Designing a helical minibinder for a bacterial 5'-deoxynucleotidase

The site on this bacterial 5'-deoxynucleotidase is a helical surface where a few nonpolar side chains lie among acidic, basic and neutral polar ones. A binder has to cover the greasy parts while giving the polar groups partners that make up for the water they lose.

Target sequence: MEISELLPLLHTIEQLKNTTRHSWTSAGRHESVAEHSWRLALMTYFVRDEFPQANGERLLLLSLTHDLGEIFTGDIPAFVKTDTDRDQEQLRLETWLISLPESIRYPLRSLFDEMEKQETLEARIVKALDRIEALLQHNEADLSTWLSLEYELNLTYGQKEAACSSYLLRLREAVRQETLEKIKAGTRSQPNLKE

The starting binder, 85 residues long: GRRRRRRRQEAAIRILKEVEAGLEEYKKNPEKFLEFVEDILEEYGLSEDFQEFVKENEDKLKKAGGLSLIAIEVAKIVRKALDEE

In silico complex, binder last:
């Protein structure tokens, strides 16, 4: 990797720190995609002994890279995004992948393909943990940041993906219990939120 | 060599950026978008691969969803051309 190739790459991926998610930290700061990907990668490391057949390096790489495409999405929420918007975002990602230095072009595309296909053990573990991480973050955010539909979605989101492992099912259920307690506590404190 | 590969990479990037901009311009007119993309690919010598795709998908490309099919196929054609020696 030439330094003249590395620096533009590093400048591009810095934008993941500026790309926000529909979630907030416990301190009320708008969460970046970079922070989400960082905690997801640490989660794969913390639970690695529960998955002795999974390649630990592959888990980390999938976690850290899975949302790099979000650099090329606008601030258009998923529920209002059109097919044209999705096509433009995909072309921007494809353009970036084609522009990559030769030494990482195929390896990075291979990681994106693996996450898209959801056929490997590693990709399925990362996807399940990705959804669990999002739920954890919503539980850590102030309840006032939740959309009305999230009160139901946060109880069911990621259940299918967690089914790939009994450990992930138990983790997901523990997170769901925290979600229920958060809703219960918020209802007692603010009985008129429905207006 | 390296210089020839760099020029092919730059051409691929230009094609994809033009098609991306065309998606917004022609988002309500799949037939004009199809013509626009055919003109771009002809300029870069890639029209034959795309013409086969058009022939096989004629009715679908003029309907809703045709823009997405065209965008996906252009990306495939450009990527294949870049990866060939």
């Amino acid at each position: 990797m030439e330094i003249s190739e590395l620096l533009p790459l590093l400048h591009t991926i810095e934008q993941l720190k500026n790309t926000t998610r529909h979630s907030w930290t416990s301190a009320g700061r708008h969460e970046s995609v970079a922070e989400h990907s960082w905690r997801l990668a640490l989660m794969t490391y913390f639970v690695r002994d529960e998955f002795p057949q999974a390649n630990g390096e592959r888990l980390l790489l999938l976690s850290l890279t899975h949302d790099l495409g979000e650099i090329f999405t606008g601030d258009i929420p998923a529920f209002v995004k059109t097919d044209t918007d999705r096509d433009q975002e995909q072309l921007r990602l494809e353009t970036w992948l084609i522009s990559l230095p030769e030494s990482i072009r195929y390896p990075l595309r291979s990681l994106f393909d693996e996450m898209e296909k959801q056929e490997t053990l590693e990709a399925r573990i990362v996807k399940a943990l990705d959804r669990i991480e999002a739920l954890l973050q919503h539980n850590e955010a102030d309840l006032s940041t939740w959309l009305s539909l999230e009160y139901e979605l946060n109880l069911t989101y990621g259940q299918k993906e967690a089914a790939c492992s009994s450990y992930l099912l138990r983790l997901r259920e523990a997170v769901r219990q925290e979600t229920l307690e958060k809703i219960k506590a918020g209802t007692r404190s603010q009985p008129n939120l429905k207006e | 060599g390296r210089r020839r590969r760099r020029r092919r990479q730059e051409a691929a990037i230009r094609i994809l950026k033009e098609v991306e901009a065309g998606l917004e311009e022609y988002k309500k007119n799949p037939e004009k978008f199809l013509e626009f993309v055919e003109d771009i690919l002809e300029e870069y010598g890639l029209s034959e691969d795309f013409q086969e795709f058009v022939k096989e998908n004629e009715d679908k490309l003029k309907k809703a969803g045709g823009l997405s099919l065209i965008a996906i196929e252009v990306a495939k054609i450009v990527r294949k051309a870049l990866d060939e020696e």

The structures and effects described here all come from structure prediction, and no binding has been measured.

The binder meets the target with helices 1 and 4. Each trial alters the reference, meaning the best design so far, and is compared with it. Substitutions are always in the binder.

Trial 1. V19I + A71D changes Val19 in helix 1 and Ala71 in helix 4, both of which rest against the target's Leu91. The variant is expected to be a much weaker binder and is dropped. It has no reliable predicted placement on the target. A carboxylate beside Leu91 and near the target's acidic Asp87 could be costly, but crowding by the larger isoleucine cannot be excluded.

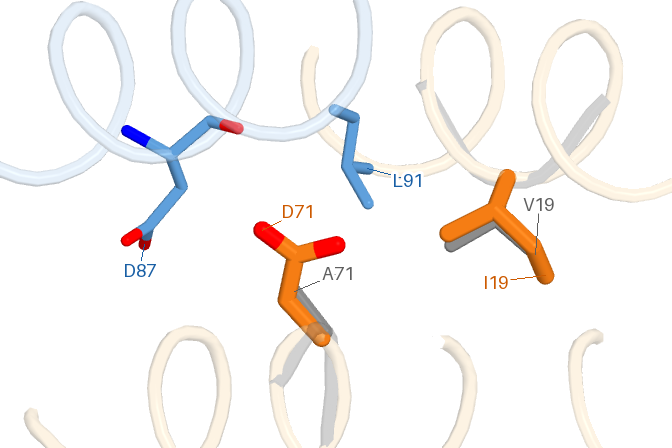
V19I + A71D laid onto the reference pose near the target's Asp87 and Leu91, with old side chains gray, new ones orange and target residues blue. Throughout, dashed lines are the polar contacts of just the one model drawn; a bond that most other predictions lack is treated as absent in the text.

Trial 2. In L23Q + V78S, the helix 1 leucine lies against the target's Asp87 and Gln88, while the helix 4 valine only grazes the target's Ile98. The pair is expected to hurt badly, and the starting design remains the reference. Again the binding arrangement is uncertain. Both substitutions turn a nonpolar side chain polar, which might loosen the interface or the binder's own core; their effects cannot be separated.

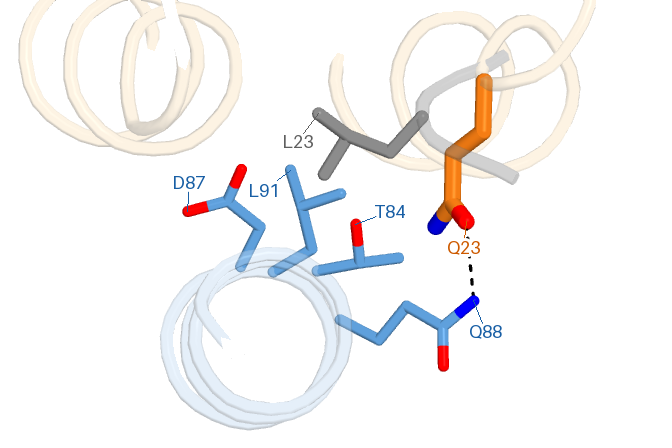
L23Q beside the target's Thr84, Asp87, Gln88 and Leu91.

Trial 3. L23T + E24N replaces the same leucine and its neighbor Glu24, which sits just within reach of the target's Thr84 and Gln88. A weaker binder is expected, so neither is kept. Both new side chains hydrogen-bond to Gln88, but the backbone hydrogen bond between the binder's Glu20 and Gln88 disappears. The new exposed bonds may not repay the loss of that bond and the leucine's packing.

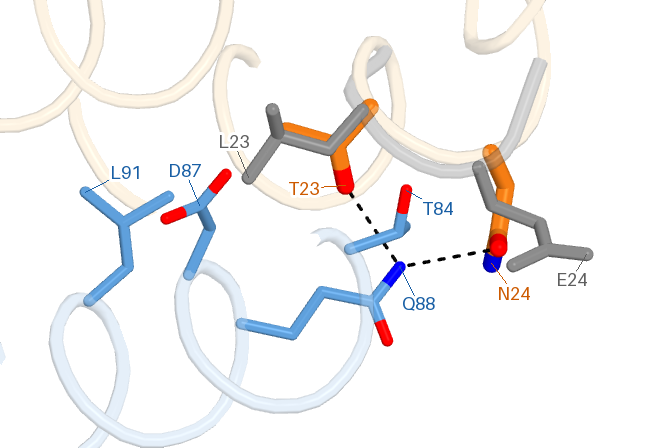
L23T + E24N with the target's Thr84, Asp87, Gln88 and Leu91.

Trial 4. A75I enlarges a helix 4 alanine that contacts the target's Glu94. This is expected to help, and the variant becomes the reference. Ile75 reaches the target's Leu91 as well as Glu94, probably filling space that a methyl group leaves open. Elsewhere, the binder's Ile13 gains contact with the target's Ile98, while its Ala71 leaves Leu91 and its Gln9 loses a hydrogen bond to the backbone of the target's Ser99.

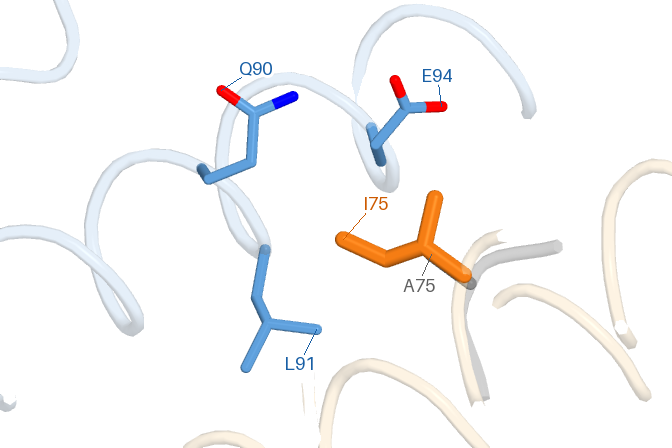
A75I among the target's Gln90, Leu91 and Glu94.

Trial 5. K17Q removes the charge from a helix 1 lysine that leans on the target's Thr95. Predicted binding is essentially unchanged, and Lys17 stays. The glutamine only brushes Thr95, which suggests that this contact contributes little.

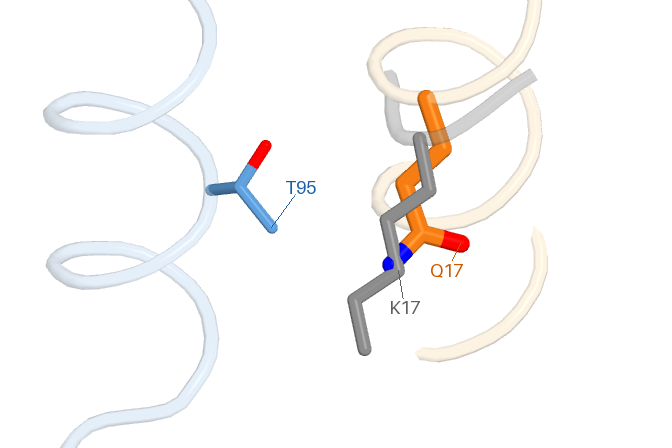
K17Q next to the target's Thr95.

Trial 6. L16A shortens a helix 1 leucine that, in the current reference, lies against the target's Glu94. The substitution is expected to hurt severely and is discarded. Alanine makes only faint contact with the target's Leu91 and Thr95. The likely cause is a gap in the middle of the interface, where the leucine covered the hydrocarbon part of Glu94.

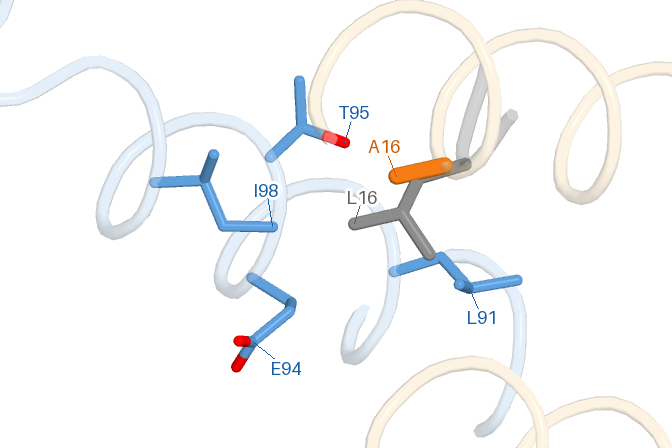
L16A facing the target's Leu91, Glu94, Thr95 and Ile98.

Trial 7. R5N replaces an arginine near the start of helix 1 that forms a salt bridge with the target's Glu102. The variant is expected to bind about as well as the reference, which stands. Asn5 scarcely reaches Glu102. An ion pair at the edge of an interface stays largely hydrated, which may explain why this one is dispensable.

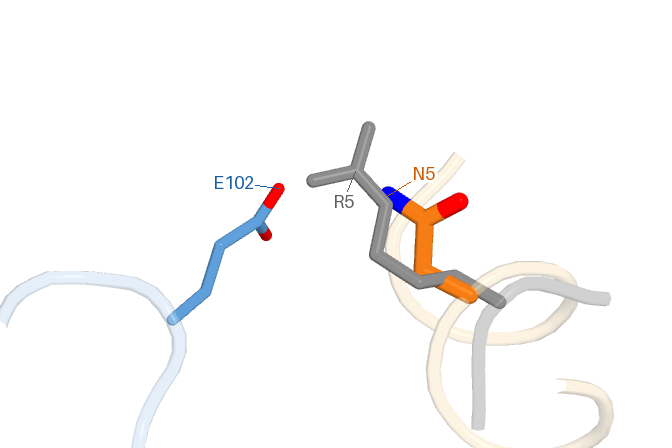
R5N near the target's Glu102.

Trial 8. E20S alters a well-connected helix 1 glutamate, which has a backbone hydrogen bond with the target's Gln88, a salt bridge to its Arg92, and packing against both and Leu91. No real change in binding is expected, so Glu20 is retained. Serine keeps the backbone bond and adds another hydrogen bond to Gln88, perhaps offsetting the lost packing and salt bridge. The binder's Leu23 also shifts from the target's Leu91 toward Thr84.

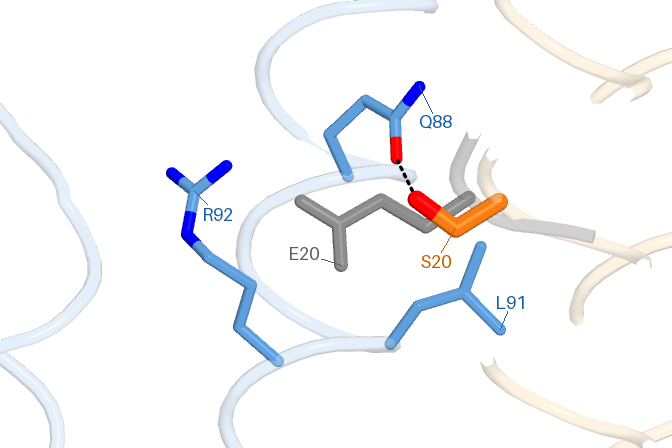
E20S with the target's Gln88, Leu91 and Arg92.

Trial 9. E20L puts a nonpolar side chain in place of that glutamate, the partner of the target's Gln88, Leu91 and Arg92. The expected effect is neutral, and the reference holds. Leucine lies against the same residues without the polar bonds, while the binder's Glu24 picks up a hydrogen bond to Gln88 and its Leu23 loses Leu91. Nonpolar contact and the neighboring bond may compensate for the missing charge.

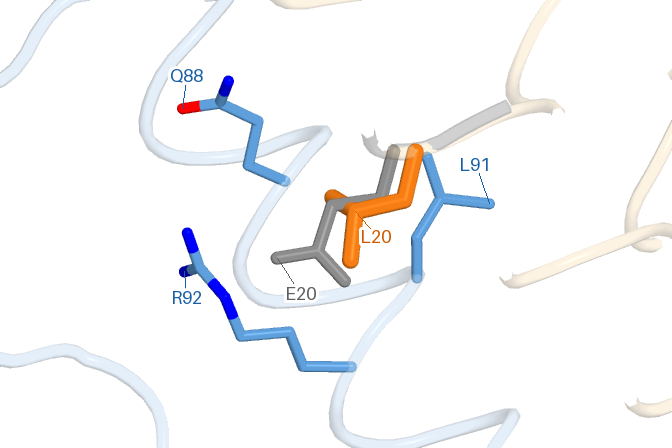
E20L against the target's Gln88, Leu91 and Arg92.

Trial 10. L16V + A71E changes the leucine on the target's Glu94 and the alanine that now contacts the target's Asp87. The result is expected to be a far weaker binder and is set aside. The prediction settles on no dependable pose. Shortening Leu16 echoes trial 6, and an acid at position 71 echoes trial 1, so lost packing, repulsion from Asp87 or both could be responsible.

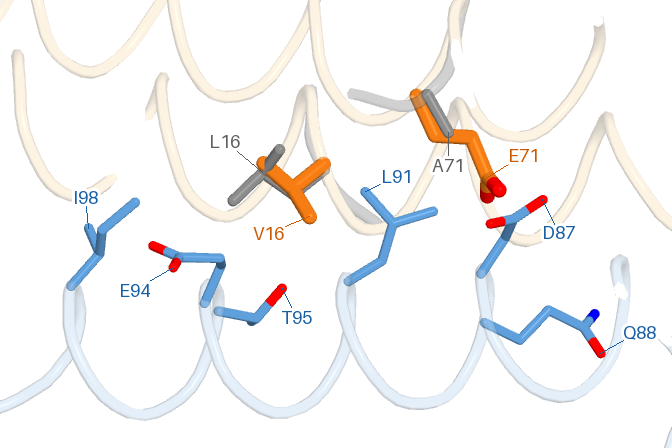
L16V + A71E laid onto the reference pose, with the target's Asp87, Gln88, Leu91, Glu94, Thr95 and Ile98.

Trial 11. R5D reverses the charge of the arginine paired with the target's Glu102. This is expected neither to help nor to hurt, and Arg5 remains. The aspartate has no persistent target contact. It is probably too short to approach Glu102 and be repelled, which again marks this position as peripheral.

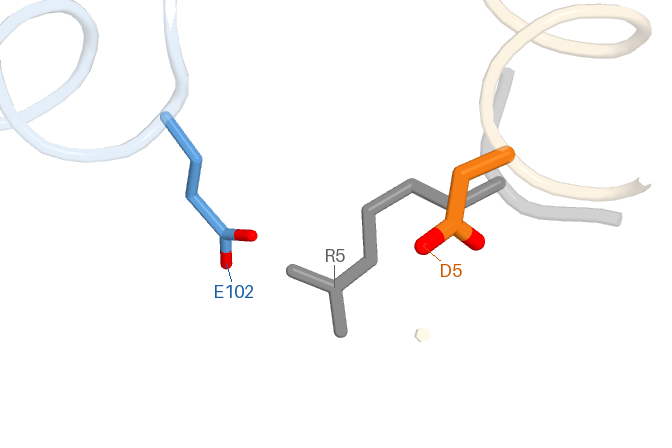
R5D and the target's Glu102.

Trial 12. L23T, now alone, replaces a leucine touching the target's Asp87, Gln88 and Leu91. Binding is expected to stay much the same, so the leucine is kept. The binder's Thr23 and Glu24 hydrogen-bond to Gln88, while its Glu20 loses the backbone bond there. Trial 3 showed a similar exchange, so the exchange alone does not explain that earlier setback. E24N may have mattered, or Ile75 may now cushion the change.

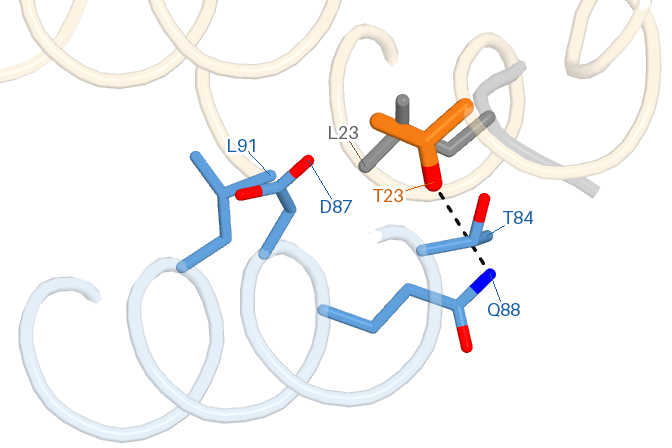
L23T near the target's Thr84, Asp87, Gln88 and Leu91.

Trial 13. E20D trims one methylene from the glutamate that engages the target's Gln88, Leu91 and Arg92. The variant is expected to be a stronger binder and takes over as the reference. Aspartate preserves the packing, backbone bond and salt bridge, and adds a hydrogen bond to Gln88, although the binder's Gln9 loses its bond to the backbone of the target's Ile98. The advantage plausibly lies in the combination: serine offered the extra bond and leucine the packing, but only aspartate has both along with the charge.

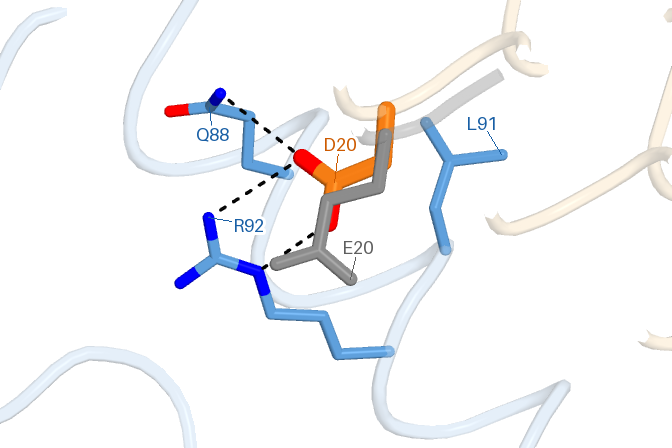
E20D beside the target's Gln88, Leu91 and Arg92.

Trial 14. E85N changes the binder's last residue, which lies in a loop without lasting target contact. Expected binding hardly moves, and the substitution is not adopted. The asparagine is likewise out of contact, so the charge here seems unimportant.

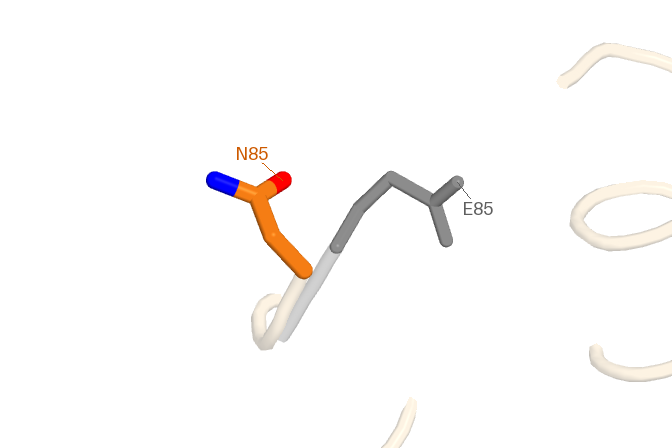
E85N, with no target residue close enough to be drawn.

Trial 15. Q9E + L82V changes a helix 1 glutamine and a helix 4 leucine, both in contact with the target's Ile98. Together they are expected to help, and both enter the reference. Glu9 stays on Ile98 and forms a salt bridge with the target's Arg105, while Val82 only skims those residues. The binder's Asp83 also gains a salt bridge to the target's Arg109. Better charge pairing is a reasonable explanation, but neither substitution is tested alone.

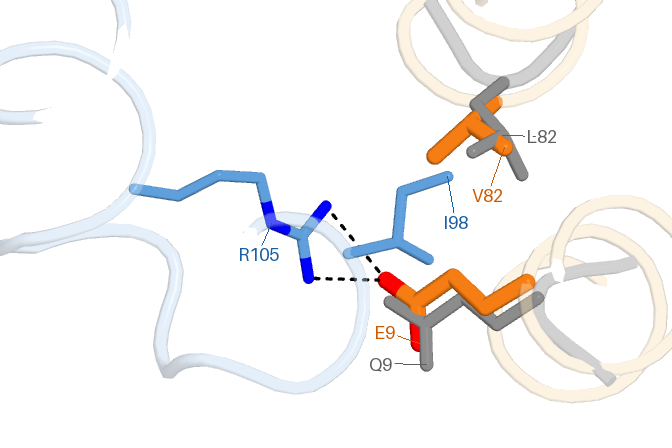
Q9E + L82V near the target's Ile98 and Arg105.

Trial 16. E24D shortens a helix 1 glutamate that has only marginal contact with the target's Gln88. The variant is expected to be on a par with the reference, which is retained. Asp24 hydrogen-bonds to Gln88, but such an exposed bond may be worth little more than the bonds to water it replaces.

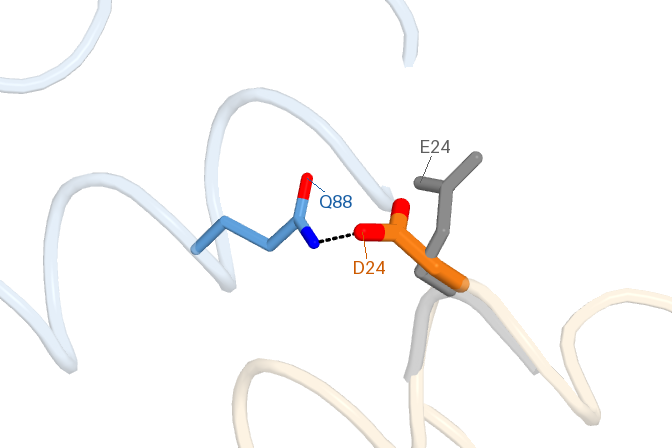
E24D next to the target's Gln88.

Trial 17. R5Q returns to the arginine that lies against the target's Glu102 and pairs with its charge. No appreciable gain or loss is expected, and Arg5 stays. Glutamine makes only glancing contact with the target's Glu102 and Arg105. As with asparagine and aspartate, giving up this salt bridge appears to cost little.

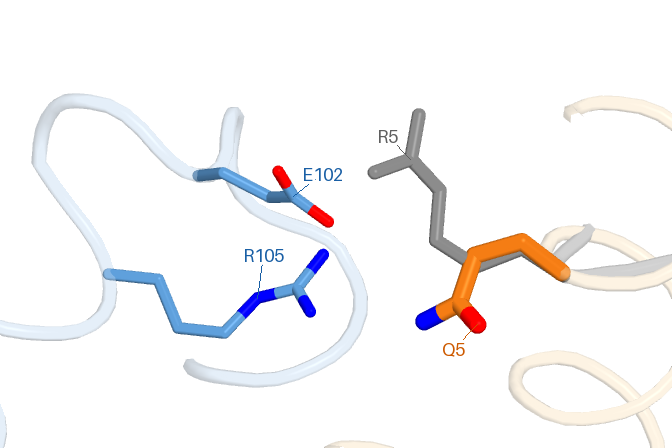
R5Q near the target's Glu102 and Arg105.

Trial 18. R79Q neutralizes a helix 4 arginine that forms salt bridges with the target's Glu94 and Asp113 and lies against the like-charged Arg109. The variant is expected to be a weaker binder and is not carried forward. Gln79 still contacts Glu94 and Arg109 and hydrogen-bonds to Glu94, but the salt bridges are gone. Their value apparently exceeds any repulsion between the arginines.

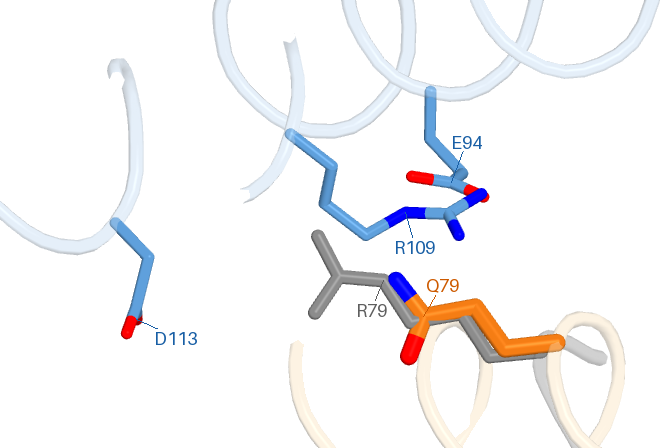
R79Q among the target's Glu94, Arg109 and Asp113.

The best design is the one from trial 15, carrying Q9E + E20D + A75I + L82V. It is expected to be a much stronger binder than the starting design, and its interface is predicted with confidence.

Final sequence: GRRRRRRREEAAIRILKEVDAGLEEYKKNPEKFLEFVEDILEEYGLSEDFQEFVKENEDKLKKAGGLSLIAIEVIKIVRKAVDEE

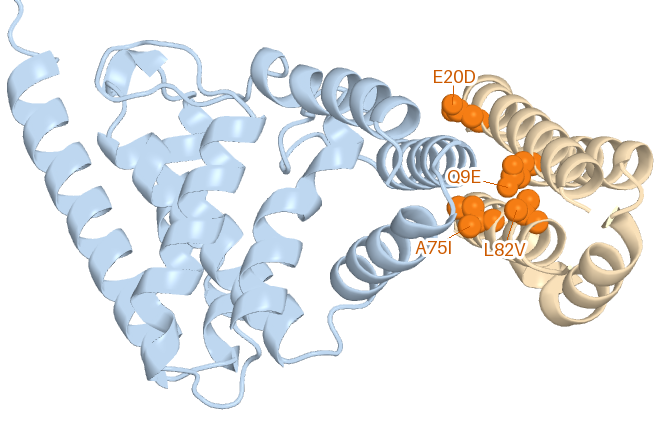
The final complex, with the target pale blue, the binder pale orange and the side chains that differ from the start as orange spheres.

For this target, the predictions favor a nonpolar center flanked by matched charges. In the center, the binder's Leu16 covers the target's Glu94 and Thr95, and Ile75 spans Gln90, Leu91 and Glu94; both positions do better with a bulky aliphatic side chain than with alanine. On one flank, aspartate is the best residue tried at binder position 20, engaging the target's Gln88 and Arg92. On the other, the binder's Arg79 is worth keeping for the target's Glu94 and Asp113. The binder's Glu9 and Asp83 complement the target's Arg105 and Arg109, though their separate contributions are unknown. Binder positions 5, 17, 24 and 85 tolerate the single substitutions tried.

The predictions argue against shrinking Leu16 or neutralizing Arg79. On the weaker evidence of paired substitutions, they also disfavor an acid at binder position 71, near the target's Asp87, and making positions 23 and 78 polar together.